# Nanobody variants against a Sulfobacillus DUF6504 domain-containing protein

Target sequence: MDFYSELEDQSKSLVKVELKDRVPYRFWWHGQFHKIIRIIDYWRDVSEWWRGEPELWFWRVLTENQGVYELVCYPQSNQWWIYRVYD

Starting nanobody: QVQLVESGGGLVQPGGSLRLSCAASGFSEDDADLYTLGWFRQAPGQGLEAVAAIMGSGSRAYYADSVKGRFTISRDNSKNTLYLQMNSLRAEDTAVYYCAAVRAGGPLGIGYWDYWGQGTLVTVSS

Here is the predicted structure of the unmutated complex.
Amino acid sequence: MDFYSELEDQSKSLVKVELKDRVPYRFWWHGQFHKIIRIIDYWRDVSEWWRGEPELWFWRVLTENQGVYELVCYPQSNQWWIYRVYD
Amino acid sequence: QVQLVESGGGLVQPGGSLRLSCAASGFSEDDADLYTLGWFRQAPGQGLEAVAAIMGSGSRAYYADSVKGRFTISRDNSKNTLYLQMNSLRAEDTAVYYCAAVRAGGPLGIGYWDYWGQGTLVTVSS
């Protein structure tokens, strides 16, 4: 299954993400604000990382209520979704 | 403002090793892991070439194919220092090496990096 097929399958889990200084700051998911207090990690899904923008941007974040989430962004359309929820 | 200063360049024989360092200043300790750090190089008469990049936490590193298996990028956020361990050096590795930084939300393409050092010369010659 390619990325586009997976993105279409995940479209109903899209989230609104606010950025501060280019970094995720809070997101709205399941009817609640989730304020991000720390970026635990981030990475890109790229084959030639030095040639341009990556296809997908991944962020592992800690929220104010101690939740851990992985957000993913498709930068060409500025679409975000939850990639993973820990607990 | 972030400032970057490279050191550790010099003359080395083919097959040898060299370790470059990059001292970063202008990061707070709380903000250091929000910067991606990288090494770039420019050989005489050539364009700027990406060598390696390392994510803010140090958990993910990326390498150009020409250096995979020979070079290791690492960082020590408590010292705000980036390293490049270069092993099995070849004449083709001769270049001025630059340290660079970009904030975590920035693209990794050569033109998108926000801060650059002045460079350190590495010469690989018998």

The site spanned the target's R38 to R44 strand, neighbouring W57 and W59, a charged loop carrying D21 and R22, and helical W49 and W50. The binder's CDR1 and CDR2 met the strand, CDR3 reached the loop and R44, and both framework and CDR residues covered W49. Numbering is sequential along each chain and follows no antibody scheme. All structures and outcomes were computed, and none was checked by experiment.

1. Mutating the binder from G to Q at position 105 and P to H at 107 gave a large predicted loss against the parent (the best design so far, initially the starting nanobody). In CDR3, G105 had grazed target R22, V23, R44, W57 and W59, while P107 rested on target E53. Glutamine may have crowded that space, but the variant could not be placed reliably.

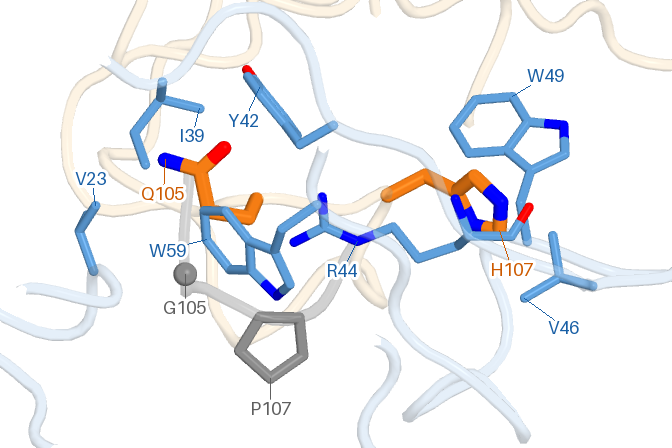
G to Q at 105 and P to H at 107, overlaid on the parent's pose, with old side chains gray, new ones orange and target residues, including V23, R44 and W59, blue. Each close-up shows one of several predicted models, with close polar atoms joined by dashes; the text follows the consensus of the predictions, so the two can differ.

2. A predicted loss followed A to E at position 53, Y to D at 62 and G to W at 105. Binder A53 and Y62 had lain against target W49, with Y62 also hydrogen bonding to the target's R44 backbone. No dependable pose emerged. Acids beside tryptophan and bulk at 105 were both plausible causes.

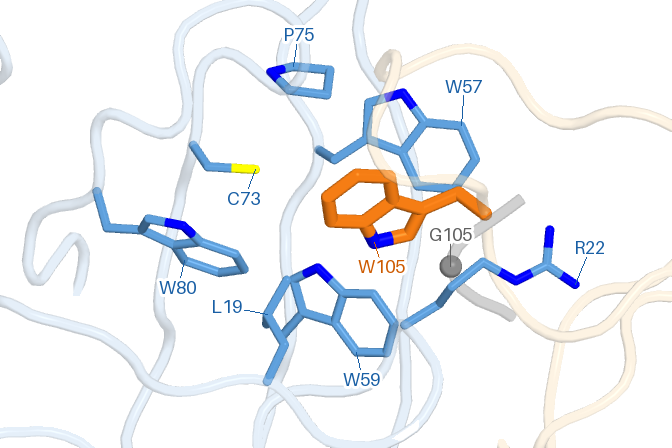
G to W at 105, with target R22, W57 and W59.

3. G to L at position 56 with S to K at 57 produced a predicted loss. These CDR2 residues had hydrogen bonded to the target strand, G56 through backbone to Y42 and S57 to D41. The variant's placement was uncertain; leucine may have obstructed the close approach that glycine allowed.

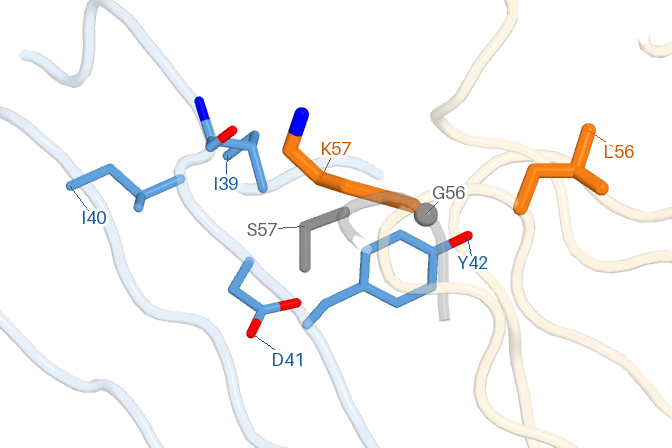
G to L at 56 and S to K at 57, with target I39 to Y42.

4. G to S at position 106 with D to E at 114 produced a predicted gain. Binder S106 kept the backbone hydrogen bond to target R44 and added a hydrogen bond to target R22. The longer acid at 114 retained the R22 salt bridge, and binder R103 now lay against R22 despite their like charges. Fuller engagement of that arginine probably helped, and this variant became the parent.

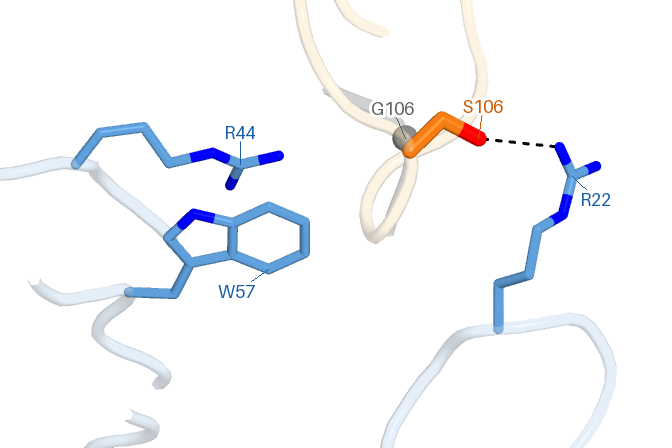
G to S at 106, with target R22, R44 and W57.

5. Y to R at position 62 and Y to K at 112 brought a large predicted loss, with no credible pose. Binder Y62 had bonded to the target's R44 backbone and covered V46 and W49, whereas Y112 had no consistent partner. That suggested the missing ring at 62 mattered more.

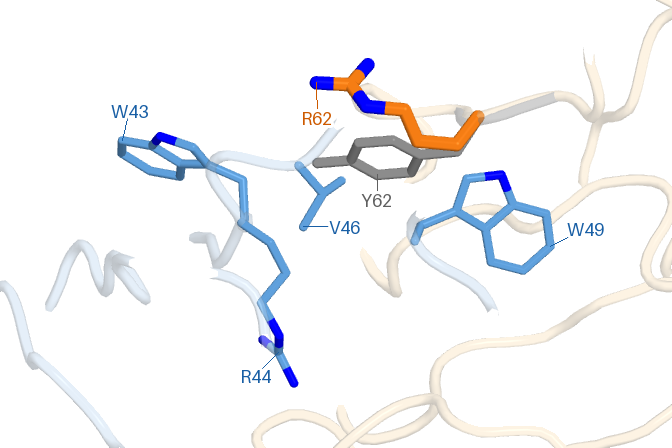
Y to R at 62, overlaid on the parent's pose, with target R44, V46 and W49.

6. Combining Y to E at position 62, L to A at 108 and Y to H at 112 caused a large predicted loss. Binder Y62 and L108 had both touched target W49, while Y112 lacked a stable contact. The complex could not be modelled confidently, perhaps because an acid and a small alanine covered the tryptophan poorly.

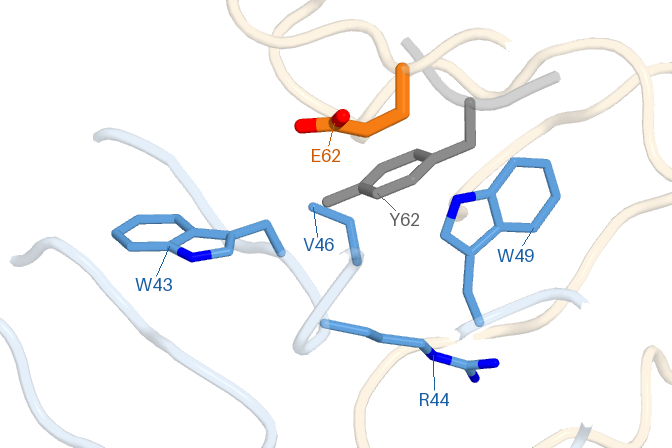
Y to E at 62, with target R44, V46 and W49.

7. For T to I at position 36, G to L at 56 and S to Q at 59, the result was a predicted loss. Binder T36 and G56 had hydrogen bonded to target Y42, and S59 to target D41. As in variant 3, no reliable pose remained, making the shared leucine a suspect.

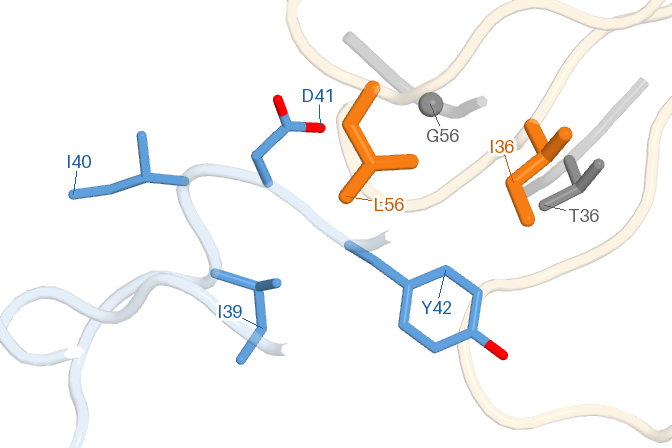
T to I at 36 and G to L at 56, with target I39 to Y42.

8. D to E at position 33, S to P at 57 and Y to D at 112 yielded a predicted gain. Binder D33 had only brushed target Y42, but the longer E33 formed a salt bridge with target R38. Proline traded serine's hydrogen bond to target D41 for packing along I40, D41 and Y42, while binder D112 just grazed target G52. Either the new charge pair or the packing could have helped. All three mutations entered the parent.

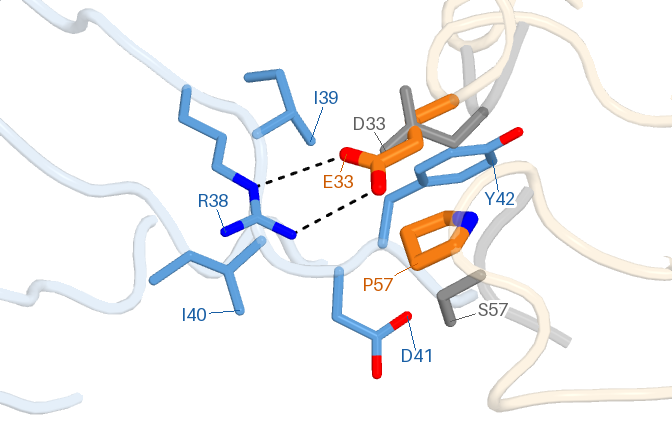
D to E at 33 and S to P at 57, with target R38 to Y42.

9. E to D at position 33 with Y to F at 62 led to a predicted loss. The shorter acid no longer reached target R38. Phenylalanine stayed on target W49 but, lacking a hydroxyl, gave up the bond to the R44 backbone. In the binder framework, F40 gained contact with W49 and Y63 lost its backbone bond to it.

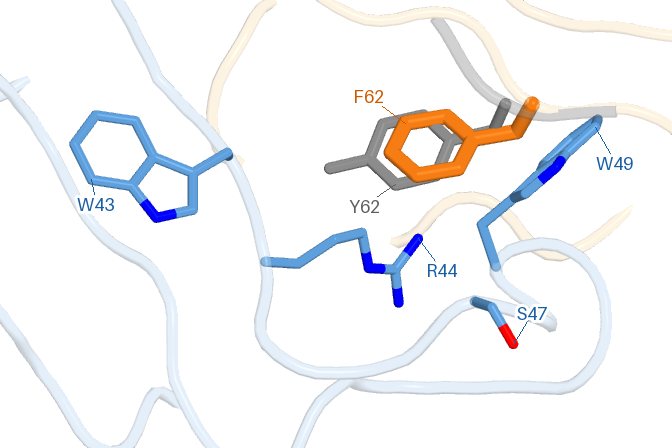
Y to F at 62, with target R44, S47 and W49.

10. A predicted loss came with P to S at position 57 and E to D at 114. Serine exchanged proline's strand packing for hydrogen bonds to target D41, and aspartate failed to keep the salt bridge to target R22. The backbone bond from binder G56 to target Y42 also vanished, suggesting a poorer fit along the strand.

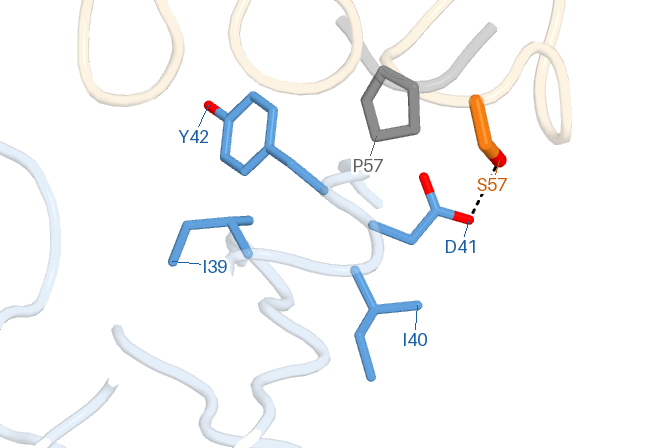
P to S at 57, with target I39 to Y42.

11. Pairing P to S at position 57 with S to G at 106 gave a predicted loss. Binder S57 again bonded to target D41 in place of broader packing, while G106 preserved the backbone bond to target R44. Binder R103 and P107 lost their packing against target R22 and W57, respectively, so CDR3 may have loosened too.

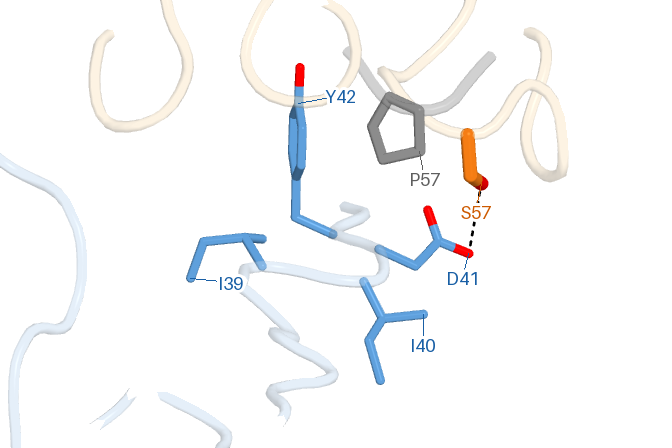
P to S at 57, with target I40, D41 and Y42.

12. R to E at position 103 and G to W at 105 resulted in a large predicted loss. Binder R103 had held target D21 by a salt bridge and a hydrogen bond to its backbone. No convincing pose was found. Glutamate probably repelled D21, and tryptophan may have overfilled the space beside target W57 and W59.

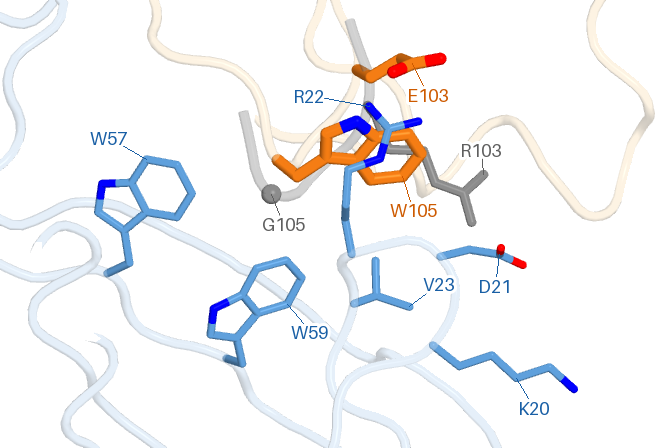
R to E at 103 and G to W at 105, with target D21, R22, W57 and W59.

13. T to V at position 36 and L to Y at 108 resulted in a predicted gain. Valine replaced threonine's hydrogen bonds to target Y42 with nonpolar contact against Y42 and W49. Tyrosine, like leucine, lay on target R44 and W49. Binder M55 also reached W49, and binder E33 gained a backbone bond to Y42. Better packing around these aromatics apparently outweighed several lost contacts, including binder Y62's bond to the R44 backbone. Both mutations were carried forward.

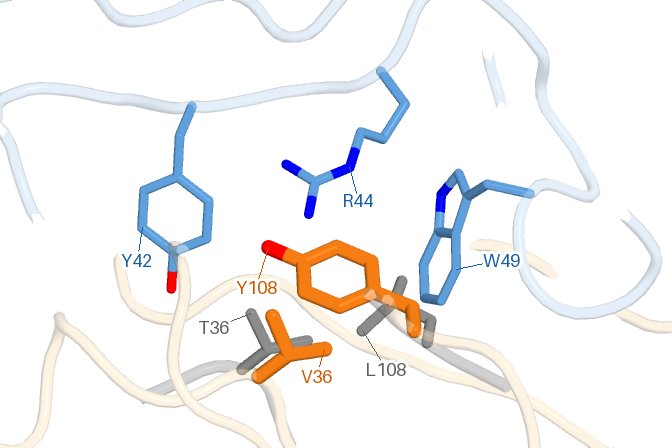
T to V at 36 and L to Y at 108, with target Y42, R44 and W49.

14. With L to V at position 34 and A to R at 53, the predicted loss was large. Valine kept leucine's contacts with target V23 and I39. Arginine lost alanine's contact with target W49 and found no steady partner, while binder M55 also left W49. The long, charged side chain seemed the likelier cause.

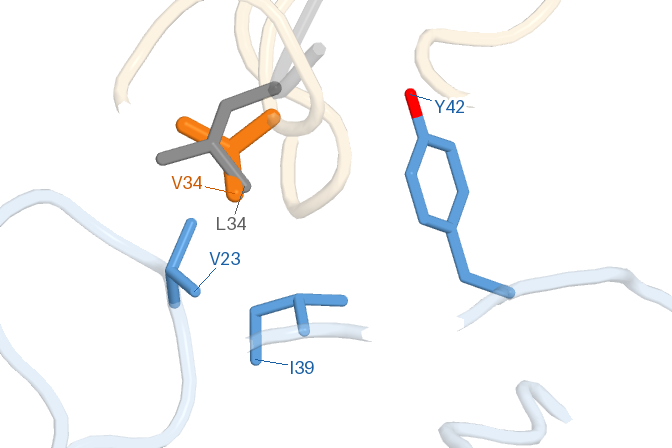
L to V at 34, with target V23, I39 and Y42.

15. Y to L at position 62 plus S to Y at 106 gave a large predicted loss. Binder Y62 had spanned target S47, W49 and W50, but leucine reached only W49. Binder Y106 kept the backbone bond to target R44 but leaned on target R22 without serine's hydrogen bond. Either change could have been responsible.

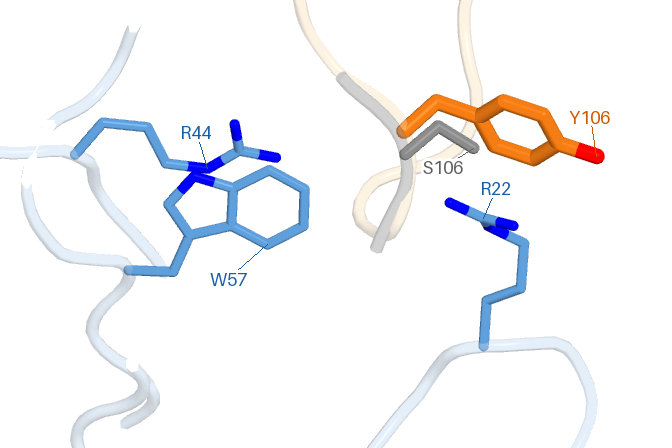
S to Y at 106, with target R22, R44 and W57.

16. A large predicted loss followed S to G at position 106 and Y to L at 108. Glycine dropped the hydrogen bond to target R22, while leucine still touched target R44 and W49. Binder M55 left W49, and binder Y62 left target W50 while regaining its R44 backbone bond. These modest shifts only partly explained the size of the loss.

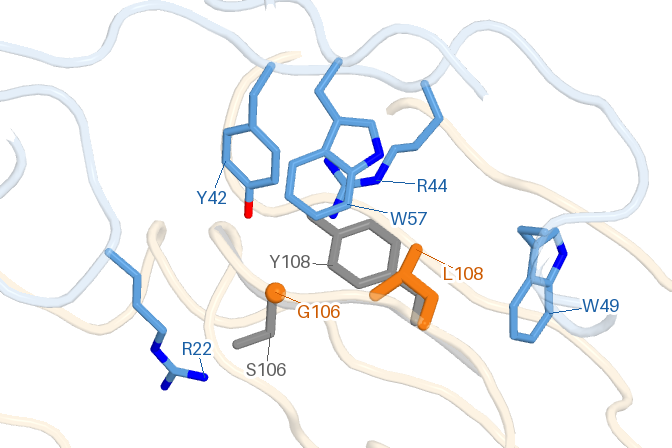
S to G at 106 and Y to L at 108, with target R22, R44 and W49.

The best design was variant 13, which combined the mutations of variants 4, 8 and 13. It showed a large predicted gain over the start, with moderate confidence in its modelled interface.

Final sequence: QVQLVESGGGLVQPGGSLRLSCAASGFSEDDAELYVLGWFRQAPGQGLEAVAAIMGPGSRAYYADSVKGRFTISRDNSKNTLYLQMNSLRAEDTAVYYCAAVRAGSPYGIGDWEYWGQGTLVTVSS

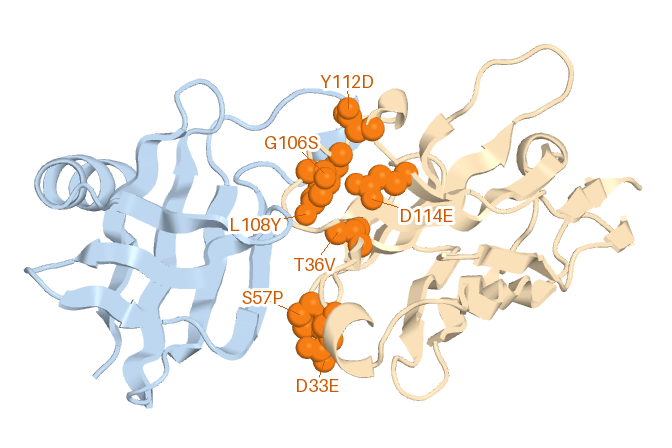
The final complex, with the target pale blue, the binder pale orange and side chains that differ from the start as orange spheres.

The predictions favored nonpolar and aromatic cover for target Y42 and W49, supplied by binder V36, A53, M55, P57, Y62 and Y108. At the target's charged loop, they favored binder R103 opposite D21, with a small hydroxyl at 106 and glutamate at 114 opposite R22. Backbone bonds from binder E33, G56, A104 and S106 held the target strand; E33's earlier salt bridge was absent from the final model. Because mutations always came in groups, each preference remained an inference. On that basis, the predictions favored avoiding bulk at binder positions 56, 105 and 106, charge at 53, an acid at 103, and replacement of the tyrosine at 62.